The target is a DUF3343 domain-containing protein from Tissierellia.

Target sequence, possibly a single domain: MEESLLLTFESVNFTMMTEKKLLDKEISLRTIPTPREISNSCGLAIKMDYKYRQEIESLMQDLPIKALWKFIKNSDGENIAELLK

Starting nanobody, numbered sequentially rather than by an antibody scheme: EVQLQASGGGLVQPGGSLRLSCAASGITSSISRTSWYRQAPGKQREVVATITSRGNTFYQDSVEGRFTISRDMAKNTVYLQMNSLKPEDTAVYFCNALLSGDPRIEYWGQGTQVTVSS

A model of the two together, with the target as the first chain:
């Protein structure tokens, strides 16, 4: 079972703004196509280790993040997205 | 519930200005952020500007420096000041609000038409 933190956005522009600021803070991340399990978001999302959850929650008001998700890949290879905020 | 009412659209010449208003009513203390979107004929709806509950603002590149989002907490109203308007800003503008407890719950106002002539 793999767990990660996923950040979703209203536009690609907001995704790229957020990516730059998080990289400047030396947070390890990957920018990926938004998983199919998630609707009402643009096609580009940011994925990182779940350990960053508390740090990202404290930053949400300073960044144009639409929603925060726990992203789980279970042992059957299925992806599950749980809304956090 | 929250209800949003957008107003302030109209016809303006290129280079002109308009101020849009998004008045919120109902249980407004639960709103975490408010955004303006626009949709031109035949195009997808796009976010233009966002203001968070902390007052931080974010803009689409095409409007940055020309548009300003702001709020009046006493009136539960969010504004979009639109300066240096261009024909490509012609669209129906919508306001949108997200709840702090569940951002999958969002509210939309009726659209207000902005037309920049010629």
């Amino acid at each position: 079972m793999e767990e990660s933190l996923l950040l979703t956005f209203e536009s690609v522009n907001f995704t790229m703004m957020t990516e730059k600021k998080l990289l400047d803070k030396e947070i390890s991340l990957r920018t990926i196509p938004t998983p199919r399990e998630i609707s009402n978001s643009c096609g580009l999302a940011i994925k990182m280790d779940y350990k960053y959850r508390q740090e990202i929650e404290s930053l949400m008001q300073d960044l144009p993040i639409k929603a925060l998700w726990k992203f789980i890949k279970n042992s059957d290879g299925e992806n599950i997205a749980e809304l956090l905020k | 519930e929250v209800q949003l009412q957008a107003s302030g659209g109209g016809l303006v010449q290129p280079g002109g200005s308009l101020r849009l208003s998004c008045a919120a009513s109902g249980i407004t203390s639960s709103i975490s952020r408010t955004s303006w979107y626009r949709q031109a004929p035949g195009k997808q709806r796009e976010v233009v500007a966002t203001i968070t509950s902390r007052g931080n603002t974010f803009y689409q590149d095409s409007v940055e420096g020309r548009f300003t989002i702001s709020r009046d907490m006493a009136k539960n109203t969010v504004y979009l000041q639109m300066n240096s308007l261009k024909p490509e800003d012609t669209a129906v503008y919508f306001c949108n609000a997200l709840l702090s407890g569940d951002p999958r719950i969002e509210y939309w106002g009726q659209g207000t038409q902005v037309t920049v002539s010629s």

All structures and binding outcomes described here are computed predictions, not measurements.

The first mutant of the starting nanobody is T50F/F58V, in CDR2. Binder T50 only grazes target E10 and F14, whereas F58 rests against target F14, D62, L63 and P64. The pair is predicted to shift binding very unfavorably. The mutant has no reliable bound structure, so neither the added bulk at position 50 nor the lost ring at 58 can be singled out.

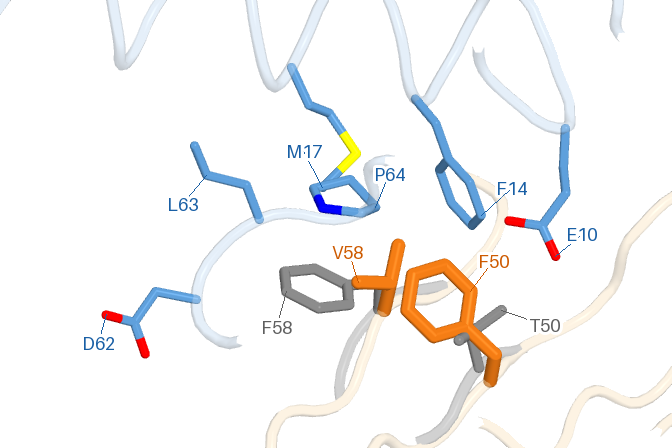
T50F/F58V is overlaid on the earlier pose near target F14, D62, L63 and P64, with old side chains gray, new ones orange and target residues blue. Here and below, any dashes link polar atoms that lie close in one sampled model; some don't hold up in repeat predictions, and the text doesn't count them.

R54K alters a CDR2 arginine that lies against target Q61 and forms a salt bridge with D62. Taken on its own, it appears binding-neutral in the prediction. Lysine keeps both contacts and adds a hydrogen bond from its backbone to Q61, suggesting that either long, positive side chain serves here. The parent sequence, meaning the best design so far, remains the starting one.

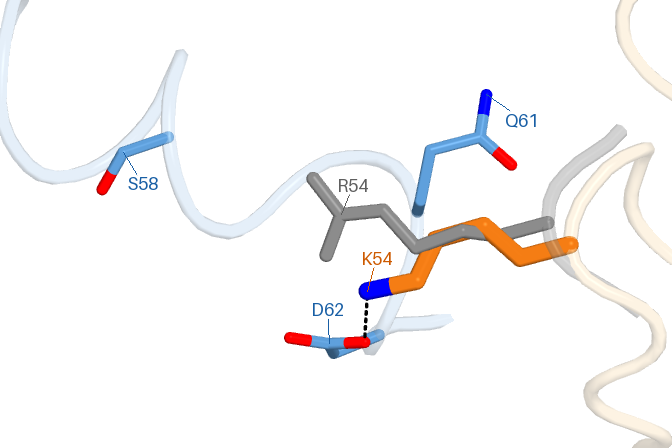
R54K is shown beside target S58, Q61 and D62.

T52S removes a methyl group from a CDR2 threonine that packs against target Q61 and hydrogen-bonds to its backbone. If the binder takes on this mutation, its engagement with the target is expected to be enhanced. Serine makes little contact with Q61 and binder R54 loses its salt bridge, but in CDR3, L98, D102 and R104 gain packing against target K66, L83 and W69, respectively. The smaller residue may let the nanobody settle with CDR3 closer to the target. T52S enters the parent sequence.

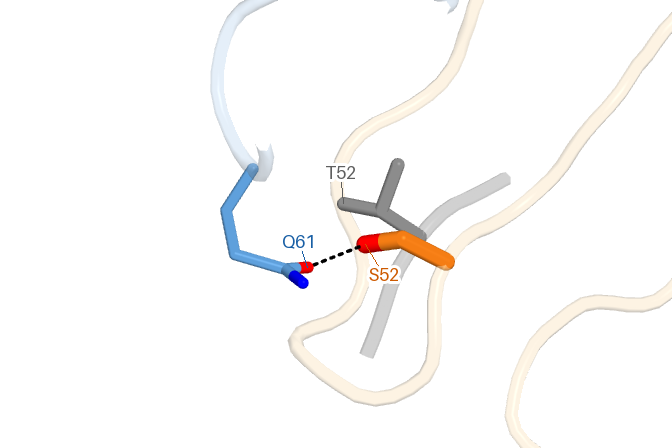
T52S is shown next to target Q61.

S52T/R54S/L98D changes two residues beside target Q61 and the CDR3 leucine that lies against target K66. Placed in the parent sequence, it leaves predicted binding about where it was and is not retained. Binder T52 hydrogen-bonds to the Q61 backbone, S54 bonds to target Q61 and D62, and D98 forms a salt bridge with K66. These gains may be offset at binder R33, which loses its bond to the target I65 backbone and sits near the like charge of K66.

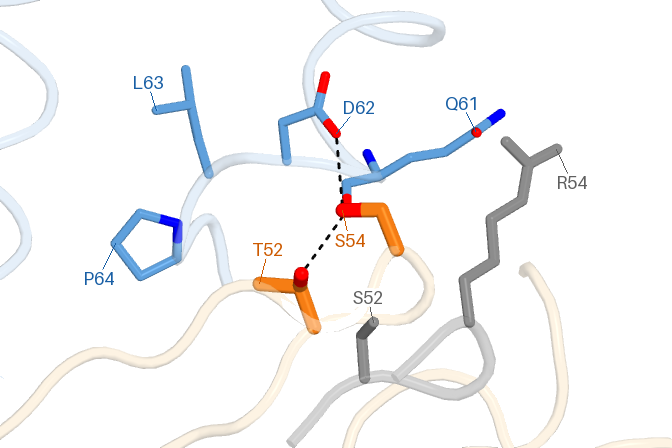
S52T and R54S are shown with target Q61, D62, L63 and P64.

In R33N/R54S/S100A, the replaced CDR1 residue R33 forms a salt bridge with target E10 and hydrogen-bonds to the backbone of P64 and I65. Binder R54 lies against target Q61, while S100 has no lasting contact. Taken together, the mutations appear to strongly disfavor modelled binding, and no dependable complex emerges. Asparagine probably lacks the reach and charge to replace R33, although its effect is not isolated.

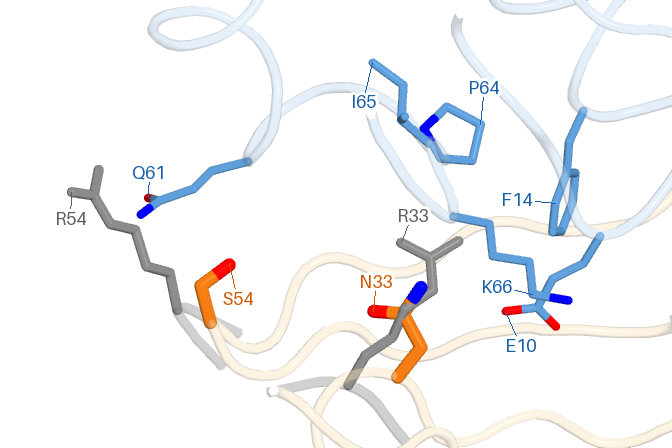
R33N and R54S are shown near target E10, Q61, P64 and I65.

E106T replaces the CDR3 glutamate that forms a salt bridge with target K66. With this mutation, engagement is predicted to be severely impaired. Threonine finds no stable partner, and binder R33 loses its salt bridge to target E10. New contacts from binder S53 and D61 do not compensate, which suggests that a negative charge within reach of K66 matters.

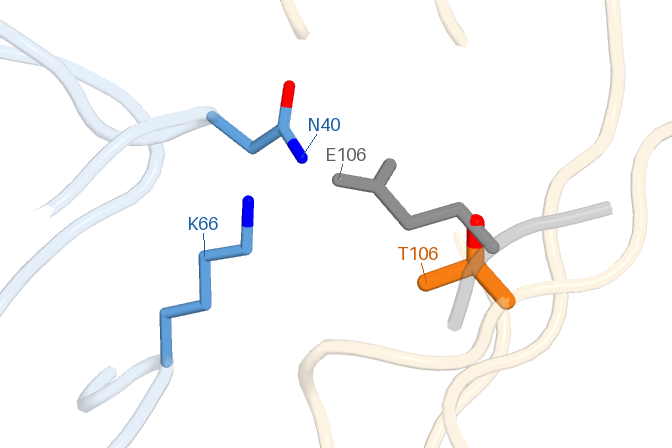
E106T is shown with target N40 and K66.

S52T/F58L alters the serine that brushes target Q61 and the ring seated against target F14, D62, L63 and P64. Introduced into the parent sequence, the pair shifts predicted binding sharply for the worse, leaving the binder's placement uncertain. Leucine may not reproduce the ring's broad, flat surface, but the mutant also reverses the favorable T52S.

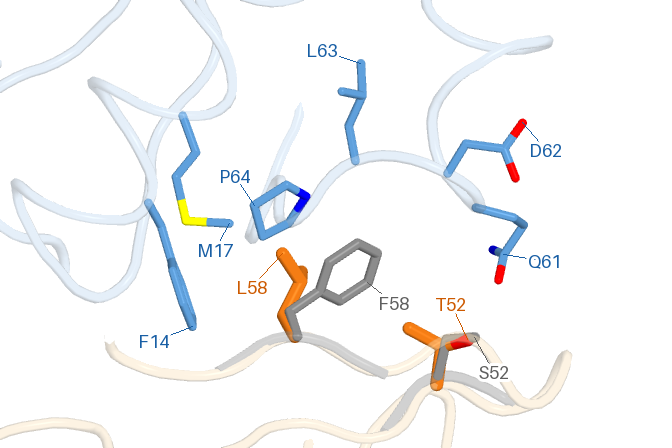
S52T/F58L is overlaid on the earlier pose near target F14, Q61, D62, L63 and P64.

R54Q/R104G/E106D affects the binder's packing against target Q61, its packing against W69 and L83, and its salt bridge to K66, respectively. As a set, these mutations appear to greatly disfavor computed binding. Binder Q54 still meets Q61, but G104 only skims target L83 and K85, and D106 holds no steady contact. The CDR3 losses are the likelier cause: glycine has no side chain to pack, and aspartate may be too short to reach K66.

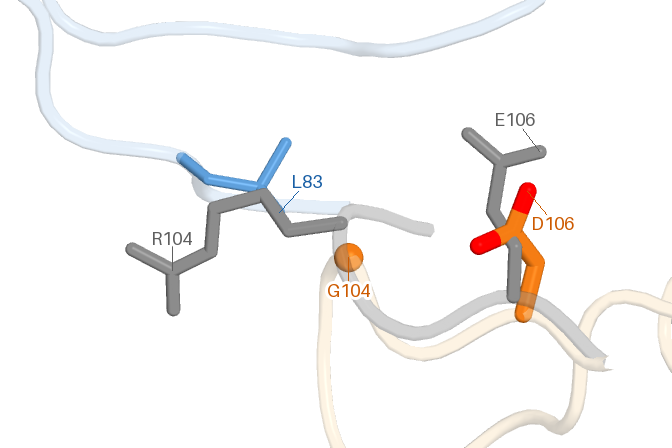
R104G and E106D are shown with target L83, the old binder overlaid on the new pose.

F58I changes only the ring that contacts target F14, D62, L63 and P64. If the binder adopts it, engagement is expected to be greatly impaired. No trustworthy bound structure results, but this single mutation indicates that hydrophobicity alone is insufficient. A branched aliphatic side chain probably fits this patch less well than an aromatic one.

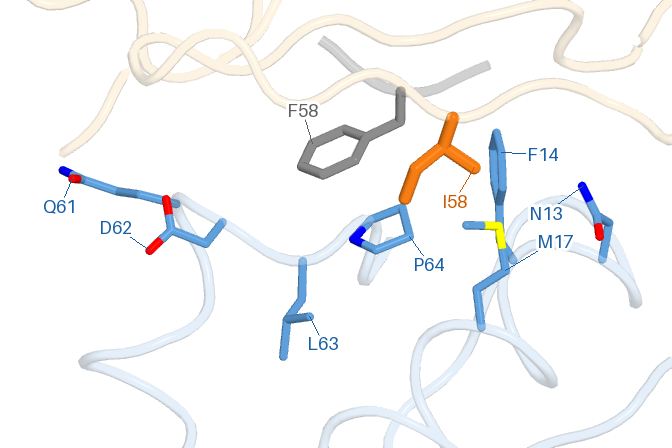
F58I is shown among target F14, M17, D62, L63 and P64.

R33Q/R54H replaces two binder arginines, the first bonded to target E10 and the backbone of P64 and I65, the second resting on Q61. In the parent sequence, the pair produces a large unfavorable shift in predicted binding, and its contacts cannot be assigned with confidence. Because position 54 tolerates other residues in some mutants, the loss of R33 is the more plausible cause.

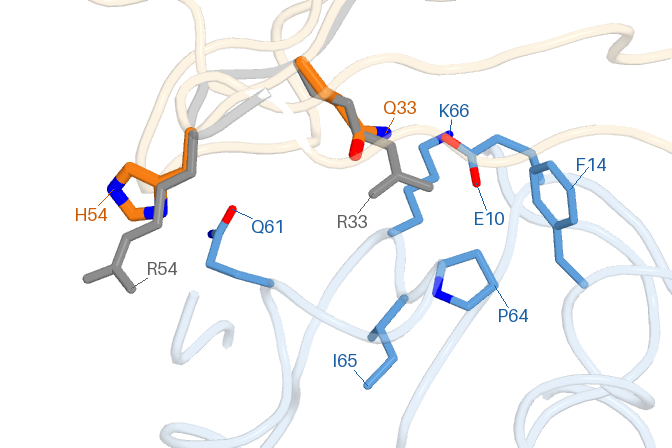
R33Q/R54H is overlaid on the earlier pose near target E10, Q61, P64 and I65.

P103G removes a CDR3 proline that nestles against target A67, L83 and K85. Taken on its own, it appears to strongly disfavor binding in the prediction, which yields no well-defined complex. Proline supplies a nonpolar ring and restrains the backbone, so glycine may cost both the packing against these target strands and the shape of the loop.

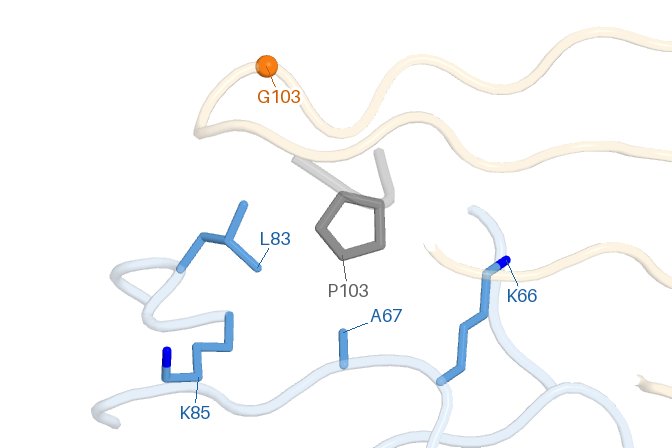
P103G is overlaid on the earlier pose beside target K66, A67, L83 and K85.

S35N/Y59H/S100A involves three lightly engaged binder residues: S35 grazes target E10, Y59 grazes target N13, F14 and M17, and S100 has no regular partner. With these mutations, engagement is predicted to be enhanced. In CDR1, N35 now hydrogen-bonds to E10, while H59 and A100 remain as peripheral as their predecessors. Binder T50 and D61 gain packing against target F14 and N13, although R33 loses its salt bridge to E10. The longer reach of asparagine is a plausible explanation, but it is not tested alone. All three mutations join the parent sequence.

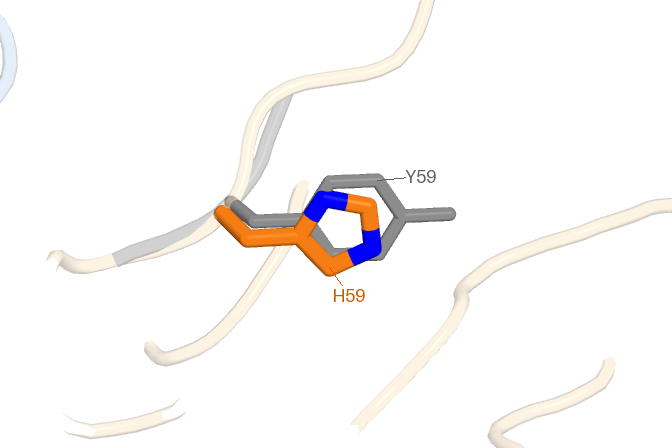
Y59H is shown with no target residue close enough to be drawn.

S52N/N56E/L98P replaces binder S52, now hydrogen-bonded to target Q61; N56, bonded to target D62 and the Q61 backbone; and L98, which leans on target K66. Placed in the parent sequence, the set shifts predicted binding very unfavorably and gives no reliable structure. Glutamate may be repelled by D62, proline may distort CDR3, and asparagine may crowd position 52.

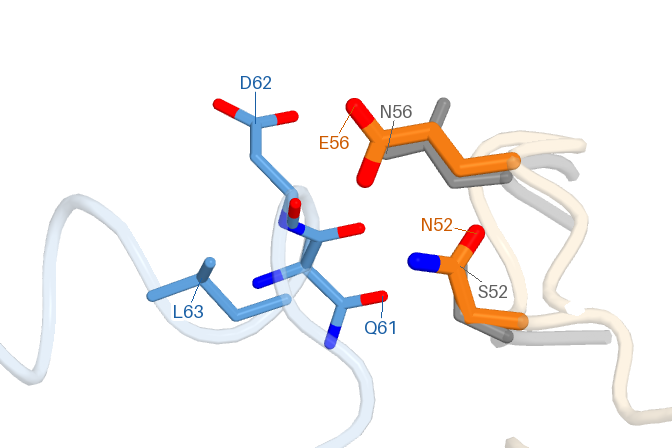
S52N and N56E are overlaid on the earlier pose near target Q61, D62 and L63.

L98Y/R104Q changes two CDR3 residues, the leucine against target K66 and the arginine against target W69 and L83. Together they appear to disfavor modelled binding. Binder Y98 packs against target E10 and K66 and hydrogen-bonds to E10, while Q104 keeps W69 and bonds to the target S39 backbone. Packing from position 104 onto L83 disappears, which may outweigh the new polar contacts.

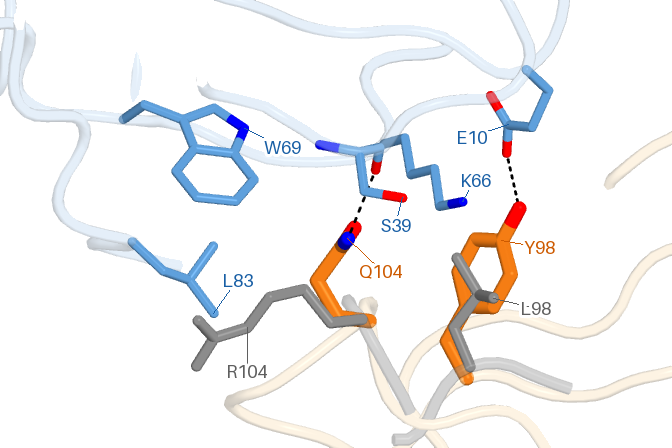
L98Y/R104Q is shown with target E10, S39, K66, W69 and L83.

R33S/F58A shortens the arginine that now bonds to the backbone of target L63 and I65 and rests on P64, along with the ring that covers target F14 and D62 through P64. If the binder takes on both, engagement is expected to be severely impaired. The complex cannot be modelled convincingly, presumably because such small side chains replace neither the hydrogen bonds nor the packing.

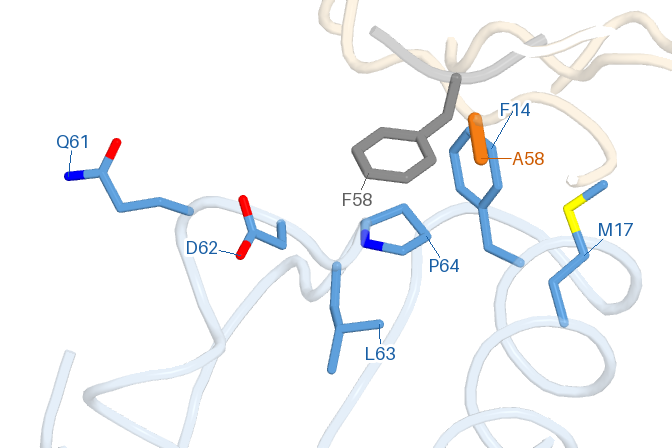
F58A is shown near target F14, M17, D62, L63 and P64.

R54K/N56I alters the CDR2 arginine lying on target Q61 and the asparagine bonded to target D62 and the Q61 backbone. Placed in the parent sequence, the pair favorably shifts predicted binding. Binder K54 keeps the Q61 packing and forms a salt bridge with D62, against which I56 now packs. Binder R33 gains a hydrogen bond to the target M60 backbone, Y37 gains one to target E10, and S52 moves its bond to the Q61 backbone. Since R54K alone is neutral in the starting design, the benefit may depend on isoleucine or on the changed surroundings. Both mutations are carried forward.

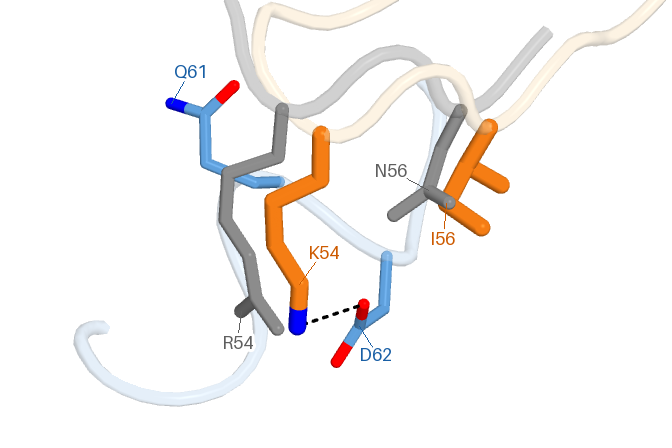
R54K/N56I is shown beside target Q61 and D62.

S52T/H59Y restores two starting residues. Binder S52 packs against target Q61 and bonds to its backbone, whereas H59 only brushes target N13, F14 and M17. Taken together, the reversions appear to strongly disfavor computed binding. Y59 is equally peripheral, but T52 loses steady contact, and binder R33 exchanges its hold on target M60, L63 and P64 for a salt bridge with E10. The extra methyl group may disturb the seating of this target segment, consistent with the earlier benefit of T52S, though a role for position 59 is not excluded.

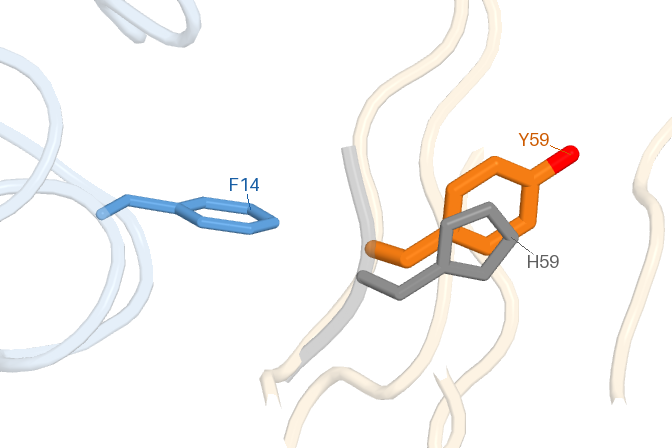
H59Y is shown with target F14.

S32L/L98D replaces a CDR1 serine that skims target Q61 and a leucine now only lightly touching target E10 and K66. With this pair, engagement is predicted to be greatly impaired. Binder L32 packs against Q61, but D98 forms no salt bridge with K66 this time. Binder R33, N35 and F58 lose contacts with target P64, E10 and K21, respectively. Added bulk may displace the binder, or an unpaired carboxylate near E10 may be costly.

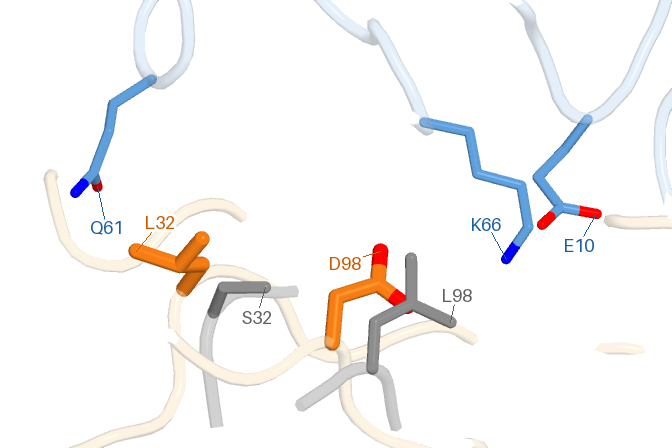
S32L/L98D is shown with target E10, Q61 and K66.

T50V/P103H/R104Y changes binder T50, which rests on target F14; P103, which meets target K66, A67, L83 and K85; and R104, which lies along target W69 and L83. In the parent sequence, the set shifts predicted binding sharply for the worse. V50 keeps its F14 contact, but H103 only grazes target L83 and L84, and Y104 moves to K85. Binder N35 also loses its bond to target E10. Disrupted CDR3 packing is the likeliest cause, in keeping with P103G.

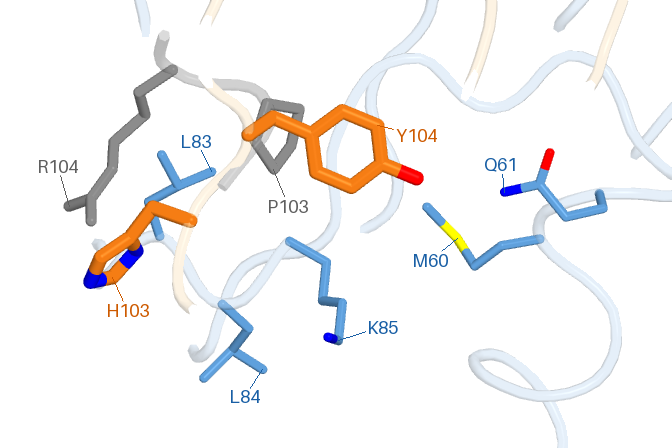
P103H and R104Y are shown with target L83, L84 and K85, the old binder overlaid on the new pose.

The best design overall carries S35N/T52S/R54K/N56I/Y59H/S100A. Its interface is modelled with confidence, and it is predicted to bind far better than the starting nanobody.

Final sequence: EVQLQASGGGLVQPGGSLRLSCAASGITSSISRTNWYRQAPGKQREVVATISSKGITFHQDSVEGRFTISRDMAKNTVYLQMNSLKPEDTAVYFCNALLAGDPRIEYWGQGTQVTVSS

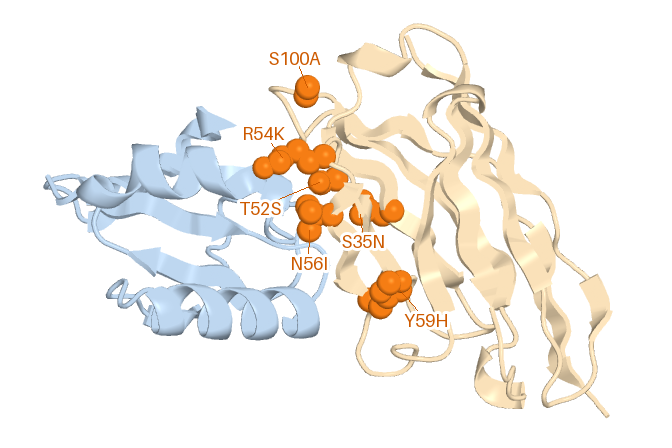
The final complex is shown with the target pale blue, the binder pale orange and the side chains that differ from the start as orange spheres.

The predictions favor a binder that holds the target segment from M60 to I65 with two large side chains: an arginine at position 33 to hydrogen-bond to its backbone, and a phenylalanine at 58 to pack between it and the helix bearing F14, M17 and K21. Nearby, they favor a small serine at 52 against target Q61, and lysine at 54 together with isoleucine at 56 against target D62, although position 54 is comparatively tolerant. Polar binder residues N35 and Y37 hydrogen-bond to target E10, while framework V47, Q60 and D61 extend the interface over target E10, S11, N13 and F14. In CDR3, the preferred residues are proline at 103 against target A67, L83 and K85, arginine at 104 along target W69 and L83, and glutamate at 106 paired with target K66.

Single mutations argue most clearly against losing the ring at 58, the proline at 103 or the glutamate at 106, and against threonine in place of serine at 52. Combined mutations also caution against shortening binder R33 or replacing R104. New hydrogen bonds or salt bridges do not by themselves improve predicted binding, and the favored mutants leave these central residues in place while adjusting the smaller contacts around them.